# A nanobody against a helix-turn-helix regulator

The target is a helix-turn-helix transcriptional regulator from Acetobacteraceae: MSLATRLRTLREHATLGQAEVAAALDVSIPTVSEWESGKKKPSRHRIPALARLFGVSTDYLLSGQELRLPDRDENGEEESLVALYRAADREVKIAVMTLLRAASDKN

The starting binder is a nanobody (VHH): QVQLVESGGGLVQPGGSLRLSCAASGFISDFPLIGWYRQAPGKQRELVARFIGGDTIVYADSVKGRFTISGDNAKNTVYLQMNSLKPEDTAVYYCNAKRTNPYFPPIVYDYWGQGTQVTVSS

The two are predicted to dock like this:
């Protein structure tokens, strides 16, 4: 996944318009469009502001490297969750995802 | 677990003012996107005002110049000052906060308050 695609995906998932990103970064709307199409790359000094805007690390933005808690998560809960999910039967996986989706739907 | 609690709604005459508050449990300064939406009867929920990336503010065109969003990080509270209220502003007003999952971007957590009713009588 390219930087251009990550920028577009992050913007869309945050329910932001290109105009809002342009305002936050003090650039023109066409500039944001060109970043998201891959015609231009954001200048290096803008990468920290983009990362802050979307609430991601600069490493994720530049390379697609997800924020791993590479040495540990704080209490191991997320690592345990993934291991349990991977080991679960298909029916259990579906039930877990159904529950999590319902919980995130807030209404 | 994030909780958002709105207050300050009520009944007001056209031309009047109200100040809405949204108190957050914990970490409001950690939300790059926080602000206010509203939903009138029979209409879709619409953006009213929000912070983007901490310092940038966006307003809906229909409220520009009449509404002001502000924040108090010490109280973990976001405010909406509503002046020159019109019957068209009648709606349930919701506080909303969004943050990216730090482990699995681009997953976004989306938190909503219960809403506070604002009624502008004709």

The site takes in target residues 10–24, 52–60 and 65–77, a mixture of helices and loops. Numbering is sequential along each chain, with no antibody scheme applied. Every structure and binding outcome here is a prediction, with no experimental measurement behind it. Substitutions are always in the binder, and each mutant is built on, and compared with, the best design so far.

## CDR3 and its surroundings

The first mutant is K98→E, in CDR3. The starting design has no reliable placement on the target, so K98 has no known partners. This mutant is predicted to bind less tightly than the start. It also lacks a reliable placement, leaving no contacts to explain the effect of reversing the charge.

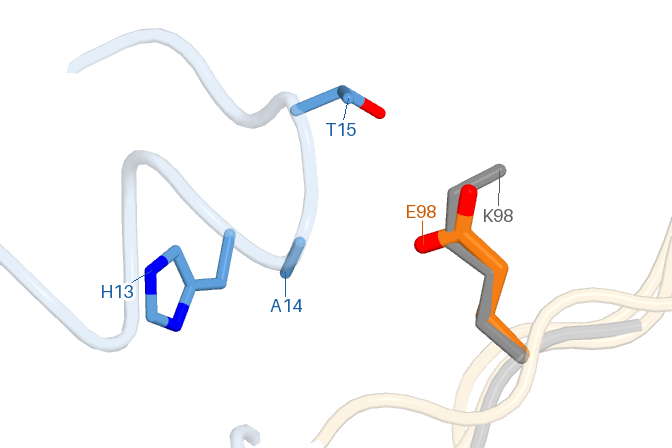
K98→E near target H13, A14 and T15, with the old side chain gray, the new one orange and target residues blue. The close-ups each come from a single predicted structure, whose polar contacts are dashed; a bond that most other predictions lack is treated as absent in the text.

N101→R + F104→N changes two more CDR3 residues whose partners are unknown. Predicted binding is greatly improved, and this becomes the best design so far. The binder now settles into a defined position, although R101 has no consistent partner and N104 only grazes target M1. The pair may favor a loop shape that lets other residues engage, but their effects cannot be separated.

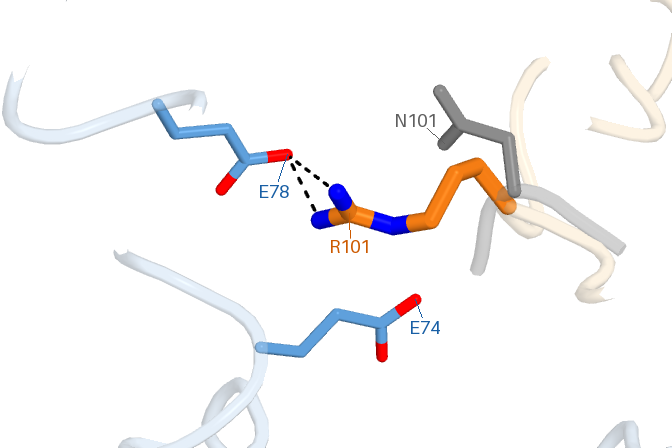
N101→R, shown with target E74 and E78.

Next comes P32→H + T100→Y + R101→H + V108→T. In CDR1, P32 rests on target L53. T100 hydrogen-bonds to the backbone of target F54 and packs against V56, R101 has no regular partner, and V108 lies against target H13 and A14. Predicted binding after these substitutions: sharply reduced. The complex is no longer well defined. Tyrosine may be too bulky for the space threonine fills, and polarity at 32 and 108 may spoil packing.

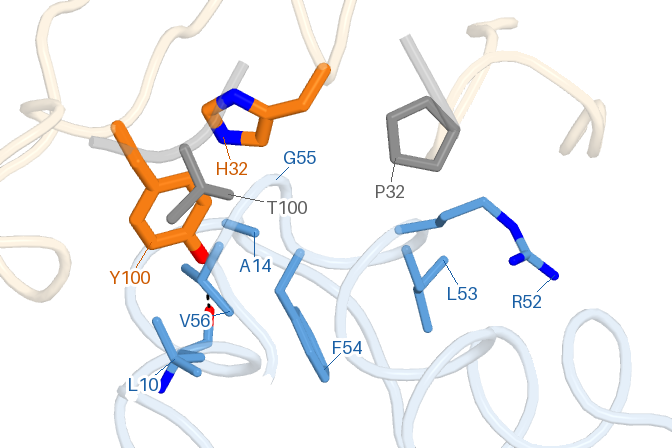
T100→Y and P32→H beside target L53, F54 and V56.

In L33→V + R101→A + P106→L + Y111→P, the original L33 packs against target L16, while P106 sits on target T9 and L10 and hydrogen-bonds through its backbone to H13. R101 has no fixed partner, and Y111 brushes target E77. The combination leaves the modelled hold on the target much looser. No dependable arrangement remains. Valine may fall short of target L16, and removing one proline while adding another could reshape CDR3.

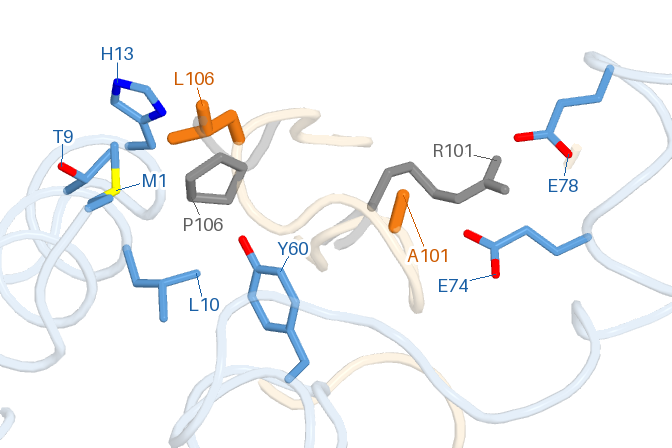
P106→L and R101→A, with target T9, L10, H13 and E74.

## CDR2 and the middle of CDR3

R50→M + G53→L + P106→T + V108→E reaches into both loops. R50 forms a salt bridge with target E20 and a hydrogen bond to the backbone of T15, and G53 skims target L53. P106 and V108 cover the target stretch from T9 to A14. Under these substitutions, computed affinity goes down steeply. The model cannot place the binder with confidence. Methionine cannot make arginine's polar bonds, and glutamate puts a charge against target A14; either could contribute.

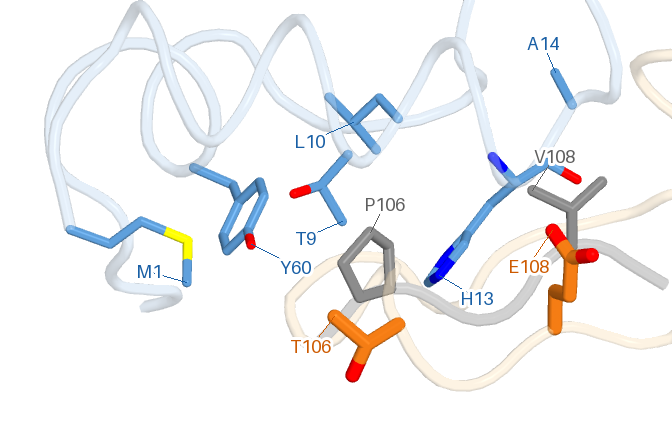
P106→T and V108→E near target T9, L10, H13 and A14.

R101→P + P102→R swaps two neighbors. R101 has no lasting target contact, whereas P102 packs against target Y60 and E66. The predicted outcome for engagement of the target is a large loss. The binder's position becomes uncertain. Proline restricts the backbone, so moving it by one residue plausibly bends the loop differently despite an unchanged composition.

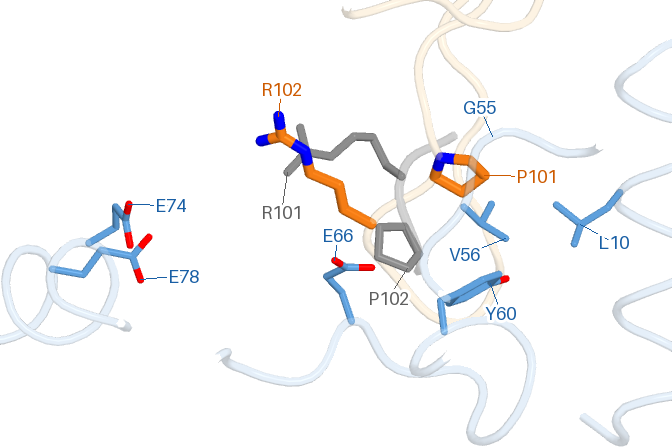
P102→R and R101→P, with target V56, Y60 and E66.

R50→L + Y103→H replaces the arginine that bonds to target E20 and T15, along with a tyrosine whose backbone hydrogen-bonds to target Y60. This mutant is expected to bind less tightly than the best design so far. It has no trustworthy placement. Histidine could in principle keep a backbone bond, but leucine cannot keep a salt bridge, making R50 the likelier, though unproven, cause.

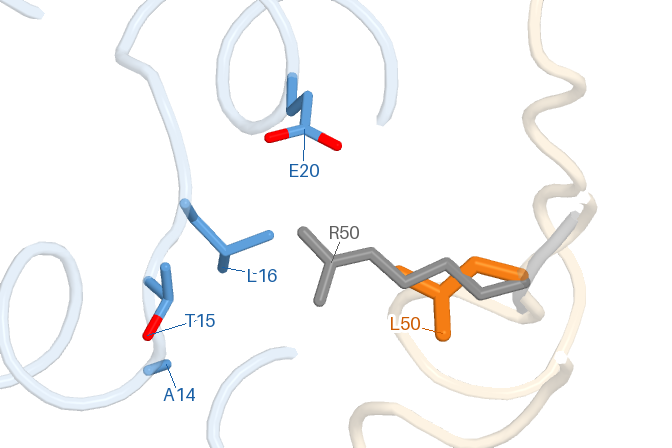
R50→L beside target T15, L16 and E20.

P32→F + R101→N + N104→F + P106→G restores the starting residues at 101 and 104, where R101 and N104 touch little or nothing. It also removes the prolines lying on target L53 and on T9 and L10. Predicted binding is severely impaired. As with the start, no clear complex emerges. Undoing the earlier pair could be enough, and a flexible glycine at 106 may add to the cost.

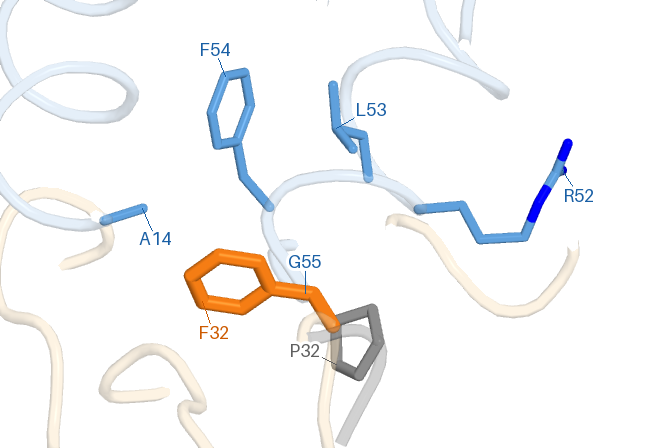
P32→F next to target R52, L53 and F54.

P102→R now appears alone, replacing the proline that packs against target Y60 and E66. Binding after this substitution: reduced, according to the prediction. R102 hydrogen-bonds to the backbone of target G55 and packs against V56 and E66, and the binder shifts. N104 gains packing and a backbone hydrogen bond at target E66, and T100 moves from target V56 to G55. However, Y103 loses its bond to target Y60, and P106 leaves target T9. The new contacts apparently do not repay the rearrangement.

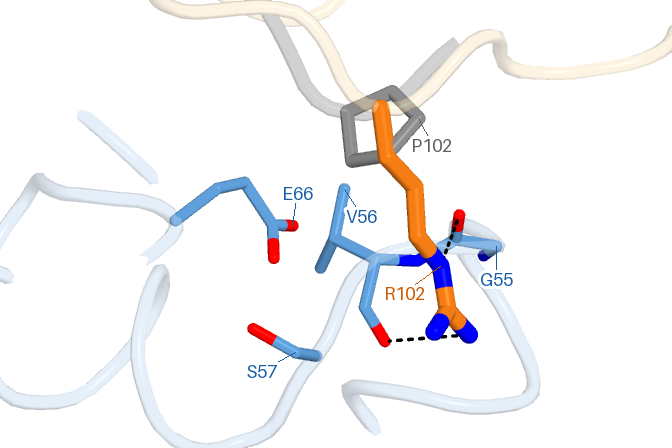
P102→R among target G55, V56, S57 and E66.

## Around target E20 and Y60

In F27→D + V58→I, the CDR1 residue F27 has no persistent partner, and V58 in CDR2 only just reaches target E20. The pair leaves the predicted hold about as it was, and is not carried forward. D27 still has no regular contact, and I58 only grazes target E20. An extra methylene presumably offers a carboxylate little.

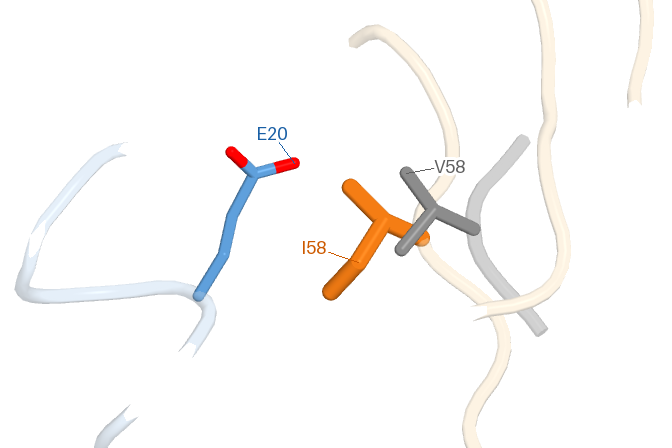
V58→I beside target E20.

Y103→R + N104→L alters the tyrosine whose backbone bonds to target Y60 and the asparagine that brushes target M1. Computed affinity drops sharply. The binder has no well-defined position. Leucine at 104, like phenylalanine, may suit this loop less than a small polar residue does, but the new charge at 103 could equally be responsible.

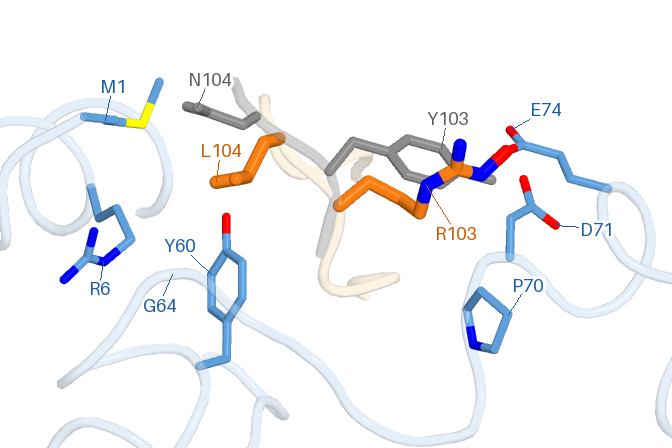
Y103→R and N104→L, with target M1, Y60 and P70.

V58→S returns to the valine at the edge of target E20. The modelled outcome for engagement is an improvement, and this mutant becomes the best design so far. S58 hydrogen-bonds to target E20. A hydroxyl can donate to a carboxylate, which neither valine nor isoleucine can do, and that probably explains the gain.

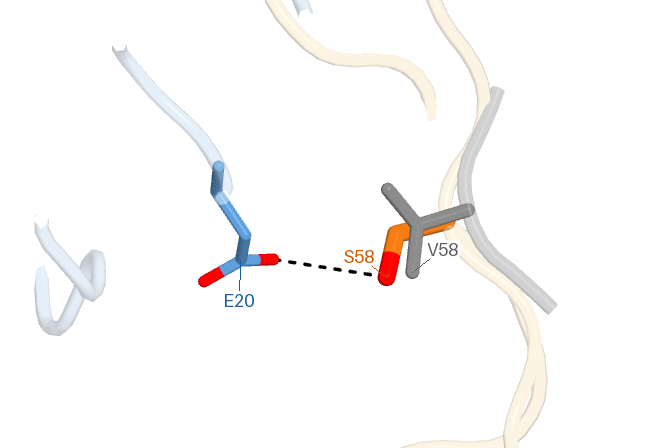
V58→S beside target E20.

## The CDR3 loop and neighboring CDR1

P102→R is tested with S58 in place, again removing the proline from target Y60 and E66. Taken alone, it gives a mutant predicted to bind less tightly than the best design so far. As before, the binder shifts, R102 engages target G55, V56 and E66, and N104 bonds to the target E66 backbone. Y103 loses target Y60, T100 trades target V56 for G55, and I52 comes off target L53. Once more the losses seem to outweigh the gains.

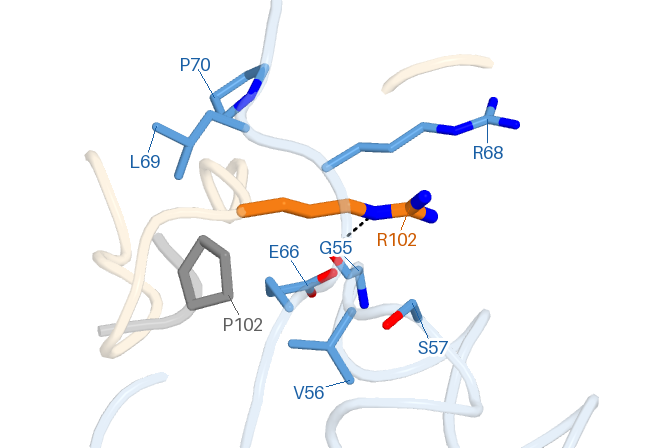
P102→R with target G55, V56, E66 and P70.

K98→R + P105→S + Y109→Q + Y111→F lies wholly in CDR3. K98 rests on target A14, P105 lightly touches target M1 and Y60, and neither tyrosine has a consistent partner. Predicted binding is heavily impaired. The model finds no convincing placement. These sparse contacts hardly explain so large an effect; the residues may help hold the loop's shape.

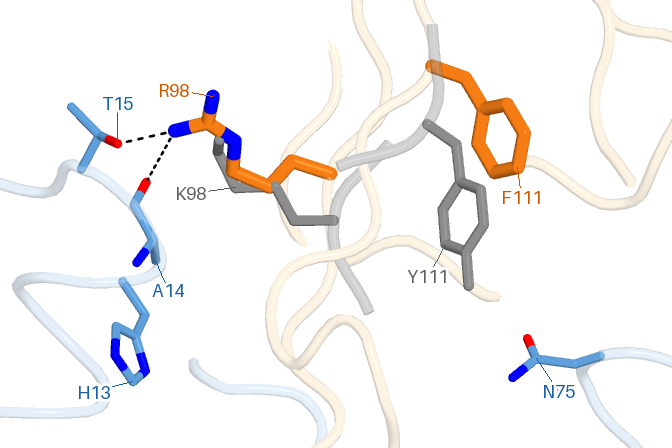
K98→R and Y111→F near target H13, A14 and N75.

Consider P32→I + R99→K + P102→R + V108→I. Here P32 packs against target R52, L53 and G55, and R99 forms a salt bridge with target E74. P102 lies on target Y60 and E66, and V108 on target H13 and A14. Predicted binding after these substitutions: improved, so all four are carried forward. The binder shifts. I32 packs against target F54, I108 keeps target H13 and A14, and K99 only brushes target E74. R102 bonds to the target G55 backbone and lies along V56, E66 and P70.

The losses at I52, T100 and Y103 recur, but L33 gains packing on target A14, S58 on E20 and T100 on G55. Since R102 alone is unfavorable, the accompanying substitutions may make the shifted arrangement fit better, though none can be credited individually.

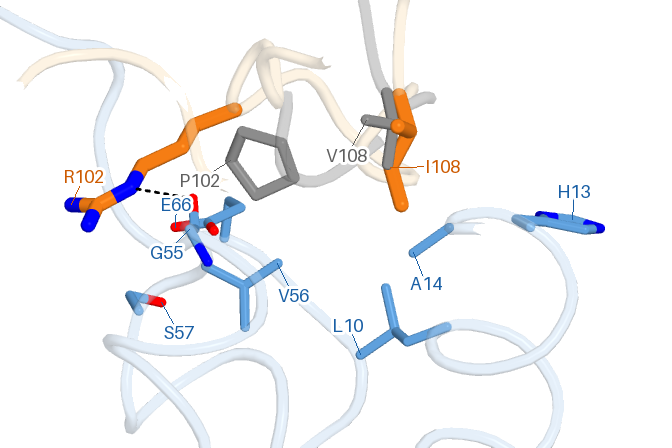
P102→R and V108→I, with target H13, A14, G55, V56 and E66.

S58→V + R102→P restores two starting residues. S58 bonds to and packs against target E20, while R102 engages target G55, V56, E66 and P70. The pair leaves the modelled hold far looser. V58 scarcely reaches target E20, P102 packs against target Y60, and N104 loses target E66. Renewed packing of I52 on target L53 and P106 on target L10 does not appear to compensate. Losing serine's bond probably matters, and R102 may be useful in this background, but the two are not separated.

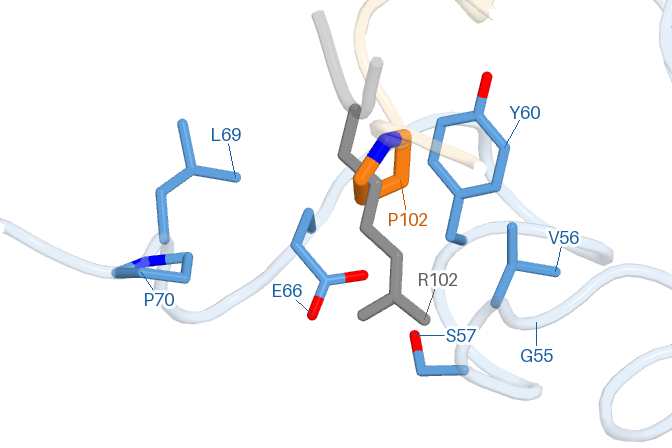
R102→P among target G55, V56, Y60 and E66.

## What this target asks of a binder

The best design overall, predicted to bind far better than the start, carries P32→I + V58→S + R99→K + N101→R + P102→R + F104→N + V108→I: QVQLVESGGGLVQPGGSLRLSCAASGFISDFILIGWYRQAPGKQRELVARFIGGDTISYADSVKGRFTISGDNAKNTVYLQMNSLKPEDTAVYYCNAKKTRRYNPPIIYDYWGQGTQVTVSS

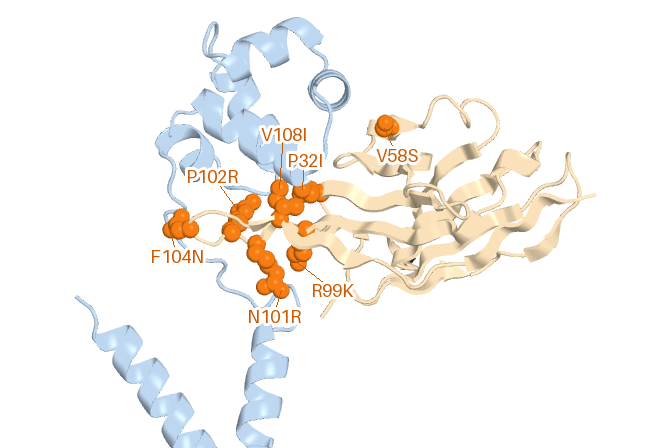
The whole complex, with the target pale blue, the binder pale orange and side chains that differ from the start as orange spheres.

The predictions favor polar partners for target E20: arginine at binder position 50 for a salt bridge, and serine at 58 for a hydrogen bond, the only gain traced to a single substitution. Nearby they favor aliphatic packing, with I32 on target F54, L33 on A14 and L16, I52 on L16 and E20, and I108 on H13 and A14. Binder K98 also rests on target A14, and T56 on target A23 and A24.

In CDR3, the favored design offers hydrogen bonds to the target's backbone: a compact T100 to F54, R102 to G55 and a small polar N104 to E66. P106 packs against target V56 and Y60, and R101 against target N75.

The predictions argue against glutamate at 98 and against introducing R102 by itself. They also disfavor nonpolar residues at 50 or 104, polar ones at 108, aromatic rings at 32 or 100, and replacing P106, although those warnings all come from mutants with several substitutions.